# Mutating a nanobody against an N-acetyltransferase domain-containing protein

The target, a protein from Gelatoporiaceae: MSDEDRFKAYQEFRAERVAGLPDSLKPQKPPHSLALARQTPALPKLERILRAPYSFEPLPPRLHYGYPITVDRLQELALGLGYTPEVPMRSDLKAVAKVMNHIMGEVIEHPADLKLVYCEDKLVGIISLCTNWAPSARWKEIGPKLKEYLGEIEDPKWYLDMDHWYWRSDL

The starting binder, a 115-residue nanobody: EVQLVESGGGLVQTGDSLRLSCAASGSISDALFEAWFRQAPGKQRELVARVNIFGSTVYADFAKVRFTISRDTAKQTVYLQMSSLRPEDTAVYYCAVDSSFSQYWGQGTQVTVSS

Here is the predicted structure of the unmutated complex.
């Protein structure tokens, strides 16, 4: 049985859960085009089928829970923490580290990461609190803390990972 | 217009090391990552290594142990340090810079590894 046949059978087996997904996030072999993947909307909620399986099921695309962030915004946050720039912010990893250390150690008291994700046909940076591959038991707590710190109006959403944007049959 | 210029390629022996450089002739204010790709004759271009604006790196499986990507932010230069080179590393190596919507490519530098 080909991988295409296995994914077709999986999609039929999970048809109810699949029907609500954006086309780019539906299980398929061969993968959807990167152009379609780039158009994946941010998801307010993580659908159950997108959670990492226990075993033997296809691995879903990776999604990050968090807030998009720009280099300019990171520099602004660093300045607010008393950082004095030595180099331009785009290349100033000390400013980035100062902000992330503050967020992880004082704002949310939890690991976080800076990654690249797709958002509205753009590649953007994200402060990632967790992923569907490595979920956090504290997501209900740390989301509101980061929201308040960043001054965001909406709750965090799930964004498609730049590199792991397609379904896989192997890990 | 921004141009990317690769340098450091050449003919080397199996087991040798080589350092590739990629310099930008202008500023790409919204760049999100710099990368090295390679393309052997008759094969598809493939990612070798990438570093994003946050300093995070990604390597192809064949490169994880033997190759290192690094960035000199003051010089706007990206490097690929290649060690323990093998004949299968023979390819044209391209540097790329990606922004939100645009991708910039260099013309490539040939690396040839003889047995």
């Amino acid at each position: 049985m080909s991988d295409e046949d296995r994914f077709k059978a999986y999609q039929e087996f999970r048809a109810e859960r699949v029907a609500g997904l954006p086309d780019s996030l539906k299980p398929q072999k061969p993968p959807h085009s990167l152009a379609l993947a780039r158009q994946t909307p941010a998801l307010p909620k993580l659908e159950r089928i997108l959670r990492a399986p226990y075993s033997f099921e296809p691995l879903p695309p990776r999604l990050h829970y968090g807030y998009p962030i720009t280099v300019d915004r990171l520099q602004e946050l660093a300045l607010g923490l008393g950082y004095t720039p030595e180099v331009p912010m785009r290349s100033d990893l000390k400013a980035v580290a100062k902000v992330m250390n503050h967020i992880m150690g004082e704002v949310i008291e939890h690991p976080a990461d800076l990654k690249l994700v797709y958002c509205e046909d753009k590649l953007v940076g994200i402060i990632s609190l967790c992923t569907n591959w490595a979920p956090s038991a504290r997501w209900k707590e740390i989301g509101p803390k980061l929201k308040e710190y960043l001054g965001e109006i909406e709750d965090p959403k799930w964004y498609l990972d730049m590199d792991h944007w397609y379904w896989r049959s192997d890990l | 217009e921004v141009q990317l210029v690769e340098s450091g390629g050449g003919l080397v022996q199996t087991g040798d090391s080589l350092r590739l450089s990629c310099a930008a002739s202008g500023s790409i204010s919204d760049a999100l990552f710099e990368a090295w790709f390679r393309q052997a004759p008759g094969k598809q271009r493939e990612l070798v290594a990438r570093v994003n604006i946050f300093g995070s790196t990604v390597y192809a499986d064949f490169a994880k142990v033997r190759f290192t990507i690094s960035r000199d932010t003051a010089k706007q230069t990206v490097y690929l340090q290649m060690s323990s080179l093998r004949p299968e590393d023979t390819a044209v190596y391209y540097c790329a810079v990606d922004s939100s919507f645009s991708q910039y490519w260099g013309q490539g530098t040939q690396v040839t590894v003889s047995s």

Residues are numbered sequentially along each chain, not by an antibody scheme. The target's site includes strand residues Leu114, Leu116, Lys122, Leu123 and Gly125, helix residues Arg38, Val71, Leu74 and Leu93, and loop residues Arg90, Met162 and Asp163.

Every structure and change in binding here comes from computation, not measurement. Each design is made from the best one so far, the baseline, and compared with it.

## 1. S100L

The binder's Ser100, in CDR3, hydrogen-bonds to the backbone of target Leu123. What is the predicted outcome of S100L? A large reduction in binding.

The model finds no convincing way to dock this design. Leucine is bulkier and has no hydroxyl, so it probably cannot replace serine against the target's strand. We keep serine.

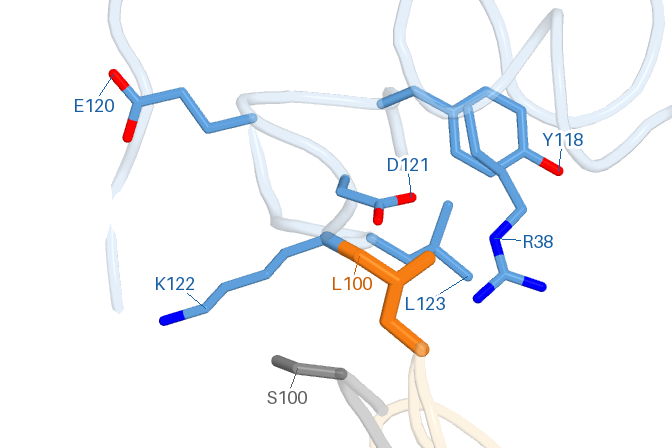
S100L beside target Arg38, Lys122 and Leu123, with the old side chain in gray, the new one in orange and target residues in blue. The close-ups each come from a single predicted structure, whose polar contacts are dashed; the description keeps to bonds found in a majority of the models.

## 2. D98T

Asp98, also in the binder's CDR3, has no consistent contact with the target. Is D98T predicted to help, to hinder, or neither? It helps, and becomes the baseline.

Thr98 only grazes target Leu123, but binder Ser100 gains a backbone-to-backbone hydrogen bond with that residue, while binder Asn52 loosens against target Leu116. The benefit may be indirect, with threonine settling CDR3 against the strand.

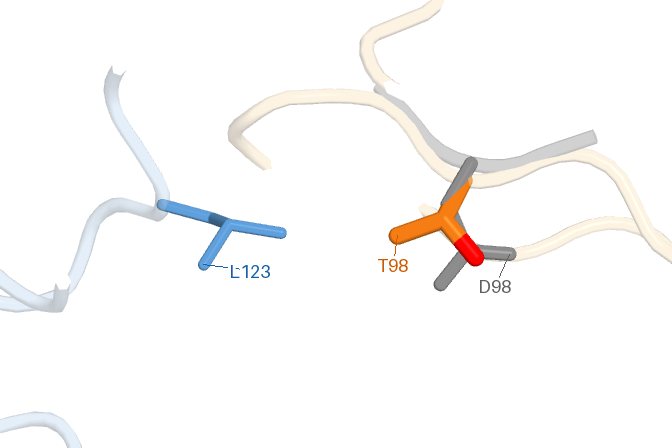
D98T with target Leu123.

## 3. F33Y

In CDR1, the binder's Phe33 rests against target Leu123 and Met162. Is the F33Y design expected to bind more or less tightly than the baseline? About equally.

Tyrosine keeps both contacts and also reaches target Leu116. Either aromatic ring seems to suit this hydrophobic patch, and the baseline is unchanged.

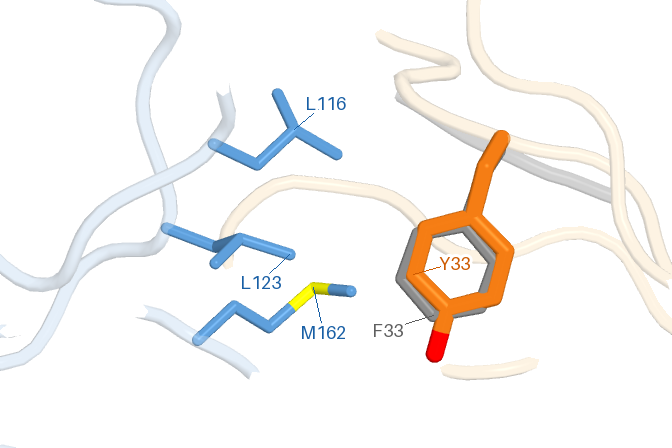
F33Y with target Leu116, Leu123 and Met162.

## 4. S100G

The binder's Ser100 now bonds to target Leu123 through both its side chain and its backbone. Following S100G, how does modelled binding compare with the baseline? It is far worse.

Gly100 has no lasting target contact. Binder Phe101 gains contacts with target Arg38 and Tyr118, and binder Asn52 with target Leu116, without making up the loss. Since glycine adds no bulk, the missing hydroxyl probably matters, perhaps along with extra flexibility. Serine stays.

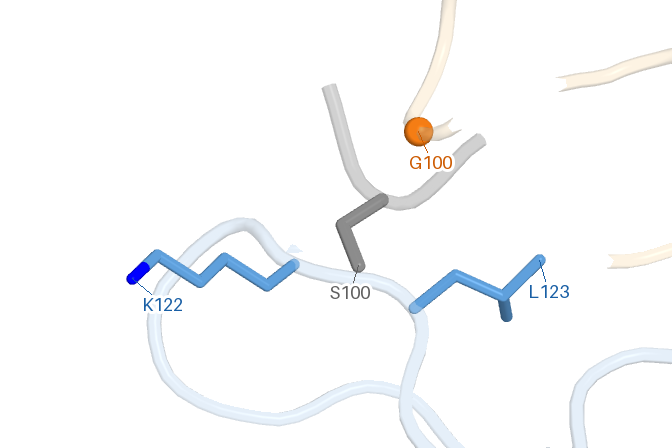
S100G with target Lys122 and Leu123.

## 5. N52A

Asn52, in the binder's CDR2, only brushes target Leu116. Is N52A a predicted improvement? No, it is a long step backward, and we discard it.

Alanine brushes the same leucine, so the contacts do not explain the loss. A longer, polar side chain may help support the loop.

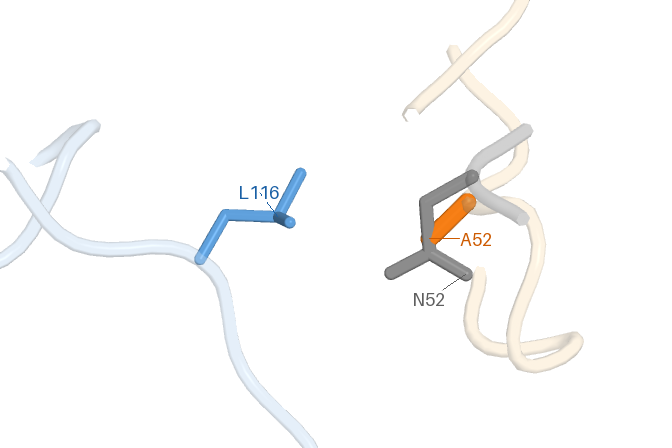
N52A with target Leu116.

## 6. S29D, R50V and F101E

The binder's Ser29, in CDR1, grazes target Arg90. Its Arg50, in CDR2, lies against target Met162 and forms a salt bridge with Asp163, while its Phe101, in CDR3, leans on target Lys122. Is predicted binding preserved with S29D, R50V and F101E together? No, it is greatly reduced.

No reliable complex emerges, and none of the three is kept. Valine cannot make the salt bridge, a plausible cause, but this design cannot apportion the blame.

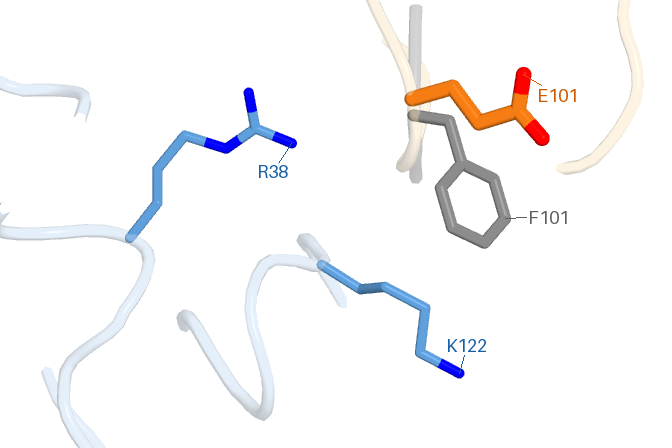
F101E, laid onto the earlier design's pose, with target Arg38 and Lys122.

## 7. I53L

The binder's Ile53, in CDR2, sits against Val71 on a target helix. What does I53L do to computed binding? It reduces it, so the baseline stands.

Leucine still meets Val71, and binder Ser29 now presses on target Arg90. However, binder Phe33 loses its packing on target Leu123, and binder Ser100 loses its backbone-to-backbone bond there. Moving the side chain's branch point outward may shift how the whole binder sits.

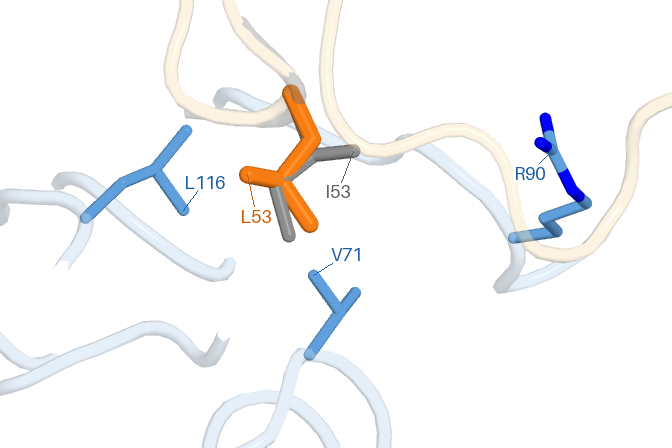
I53L with target Val71, Arg90 and Leu116.

## 8. S100I

We return to the binder's Ser100 and its hydrogen bonds with target Leu123. What is the predicted verdict on S100I: help, hindrance or neither? A severe hindrance, and it is dropped.

The model cannot place this binder with confidence. Leucine, glycine and isoleucine differ in size and shape but all lack a hydroxyl, which points to serine's side-chain bond as the likely requirement.

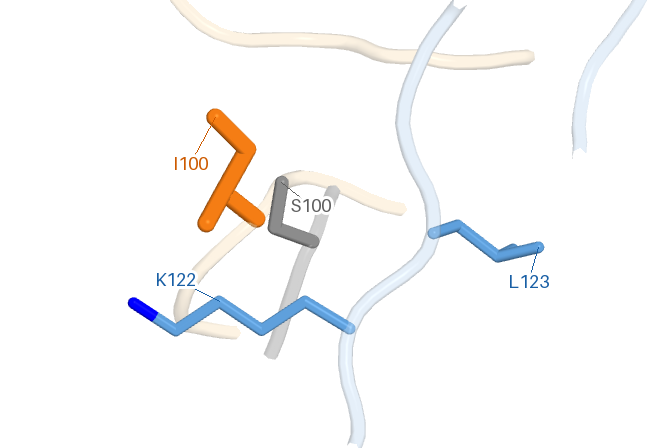
S100I with target Lys122 and Leu123.

## 9. F54L

Phe54, in the binder's CDR2, nestles against target Leu74, Leu114 and Gly125. Should we expect F54L to bind more or less tightly? Far less tightly, by the prediction.

There is no trustworthy docked structure. Leucine is hydrophobic too, so this pocket probably needs the reach and flat face of a ring. We keep phenylalanine.

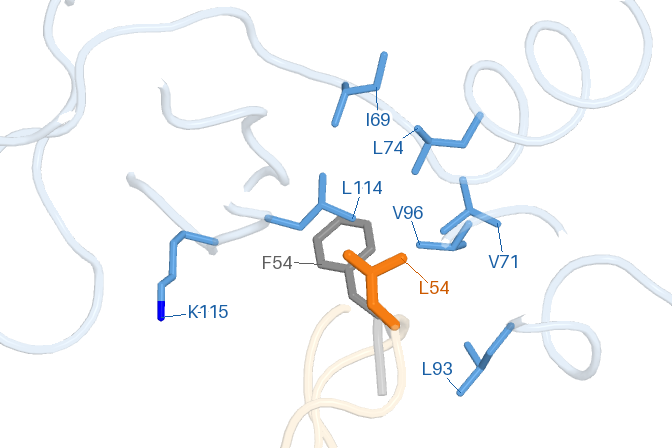
F54L, laid onto the earlier design's pose, with target residues including Val71, Leu74, Leu93 and Leu114.

## 10. R50N

The binder's Arg50 lies along target Met162 and pairs with Asp163. After R50N alone, how does predicted binding compare with the baseline? It is much worse, so arginine stays.

Again the docking is uncertain. Asparagine is polar but short and neutral, and presumably replaces neither the packing nor the salt bridge. Losing arginine could therefore be enough to explain design 6, though its other mutations may also have mattered.

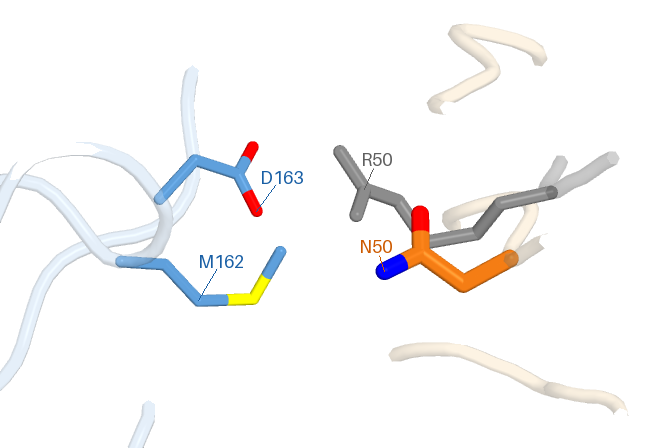
R50N with target Met162 and Asp163.

## 11. I53V

The binder's Ile53 contacts target Val71. Does I53V improve on the baseline in the model? Yes, and we carry it forward alongside D98T.

Valine keeps the same contact, so no new interaction explains the gain. Like isoleucine, and unlike leucine, it branches at the beta carbon. That shape, one carbon smaller, may fit more comfortably.

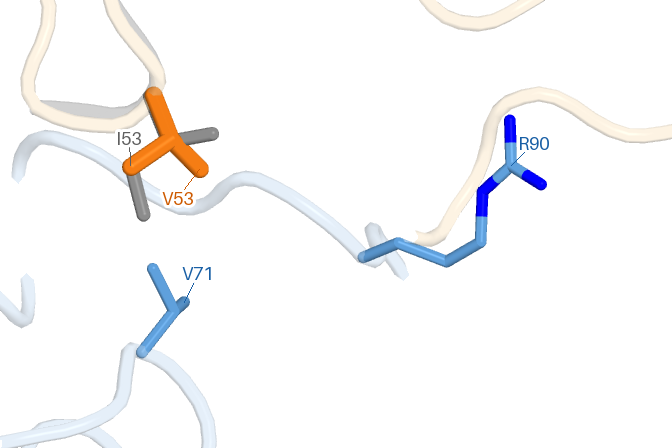
I53V with target Val71 and Arg90.

## 12. S99F

Ser99, in the binder's CDR3, makes only glancing contact with target Leu123. Does predicted binding survive S99F? Yes, essentially unchanged.

Phenylalanine touches Leu123 just as lightly, suggesting that this side chain points mostly away from the target. The baseline keeps its serine.

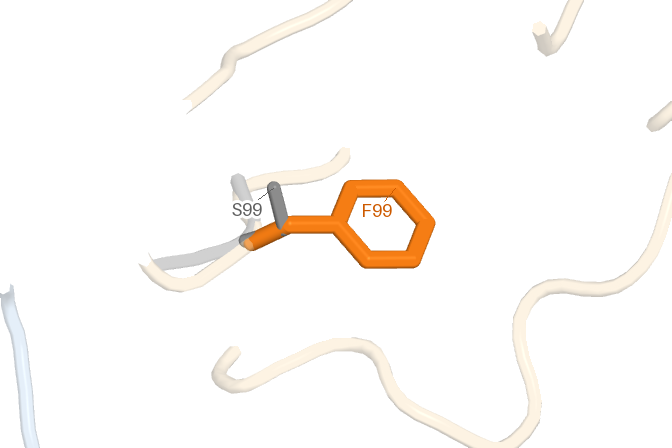
S99F, with no target residue close enough to be drawn.

## 13. S29E, G55F and S100Y

The binder's Ser29 skims target Arg90, and its Gly55, in CDR2, skims target Leu93. Its Ser100 bonds to target Leu123 and now, through its backbone, to target Arg38. What is the predicted outcome of combining S29E, G55F and S100Y? A large reduction, and all three are set aside.

Glu29 finds no stable partner, Phe55 lies on target Ser91, Asp92 and Leu93, and Tyr100 rests on target Lys122 without serine's hydrogen bonds. Binder Val53 and Thr73 gain contacts, while binder Leu32 and Phe101 lose theirs with target Leu116 and Lys122, respectively. Earlier designs make position 100 the likeliest cause, although it is not isolated here.

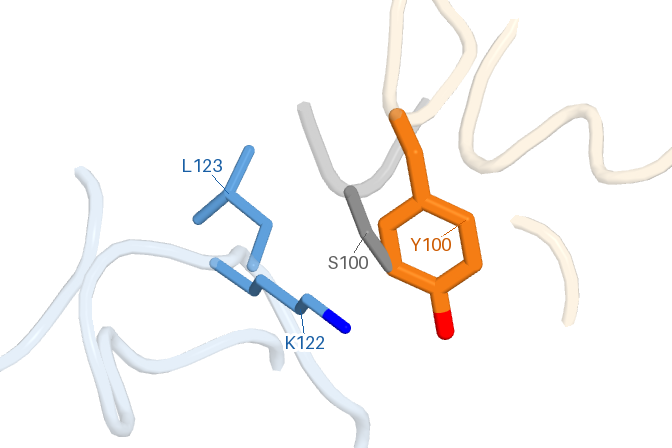
S100Y with target Lys122 and Leu123.

## 14. F33Y, N52E and F101T

The binder's Phe33 contacts target Leu123 and Met162, its Asn52 grazes target Leu116, and its Phe101 leans on target Lys122. Are F33Y, N52E and F101T together a predicted help, a hindrance or neither? A help, and all three join the baseline.

Tyr33 adds target Leu116 to its contacts, Glu52 packs against that leucine too, and Thr101 lightly touches target Arg38, Asp121 and Lys122. The gain comes despite like charges nearby: binder Glu52 near target Asp163, and binder framework Arg71 near target Arg90. Better coverage of Leu116 may contribute, but F33Y alone made little difference earlier, and no single mutation can take the credit.

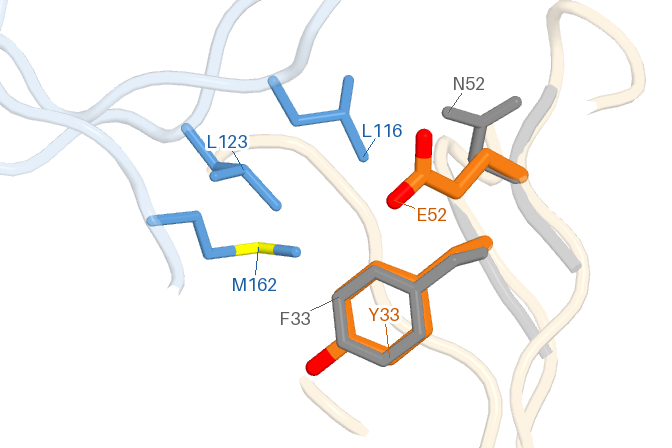
F33Y and N52E with target Leu116, Leu123 and Met162.

## 15. D30T

Asp30, in the binder's CDR1, just reaches target Arg90. Is D30T modelled to bind more or less tightly? About as tightly as the baseline, which we retain.

Thr30 has no regular target contact. Aspartate could attract arginine, but that marginal encounter apparently contributes little.

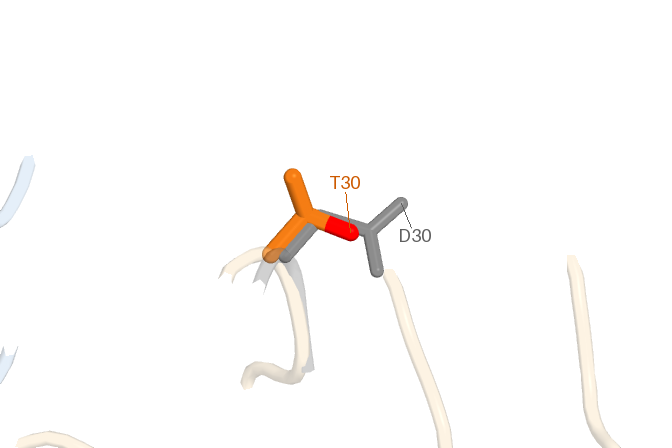
D30T, with no target residue near enough to be drawn.

## 16. T98K

The binder's Thr98 lightly touches target Leu123. Following T98K, how does predicted binding compare? It is comparable, so threonine stays.

Lysine packs against Leu123, probably through its hydrocarbon stem, with no clear benefit. Since threonine and lysine serve similarly, the earlier gain may owe more to removing aspartate than to adding threonine.

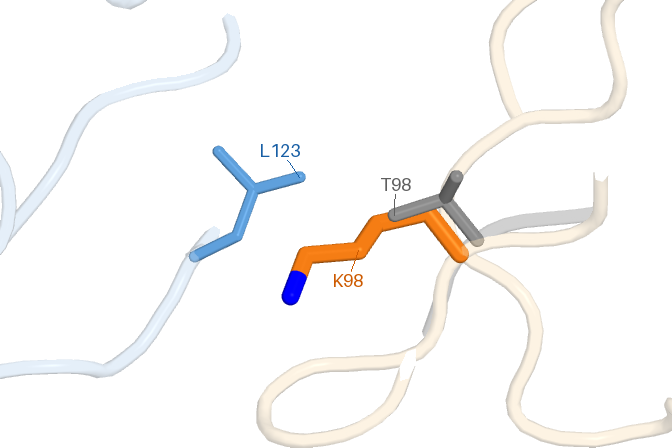
T98K with target Leu123.

## What this target wants from a binder

The best design overall is design 14, carrying F33Y, N52E, I53V, D98T and F101T. It has a confidently modelled interface and is predicted to bind far better than the start.

Its sequence: EVQLVESGGGLVQTGDSLRLSCAASGSISDALYEAWFRQAPGKQRELVARVEVFGSTVYADFAKVRFTISRDTAKQTVYLQMSSLRPEDTAVYYCAVTSSTSQYWGQGTQVTVSS

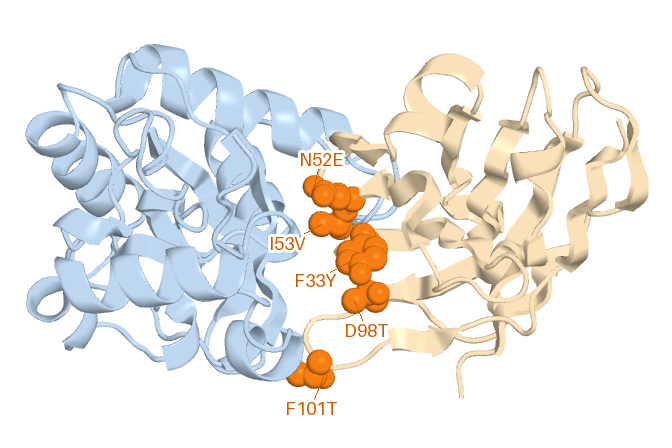
The whole final complex, with the target in pale blue, the binder in pale orange and side chains that differ from the start as orange spheres.

The predictions favor keeping three binder anchors: Ser100, small and hydrogen-bonded to the backbone of target Leu123; Phe54, a ring against target Val71, Leu74, Leu114 and Gly125; and Arg50, long and positive beside target Met162 and Asp163.

Around them, they favor an aromatic residue at binder position 33, which covers target Leu116 and Leu123 together with binder Leu32, and a compact valine at 53. Position 52 appears to suit a polar side chain longer than alanine, and 98 does better with threonine or lysine than with aspartate. Binder positions 30 and 99 tolerate the changes tried, and 101 need not be aromatic, at least alongside Tyr33 and Glu52.

The predictions argue against replacing the anchors, or placing alanine at 52 or leucine at 53. Added contacts alone are a poor guide here, especially when they come at the cost of the hydrogen bonds to target Leu123.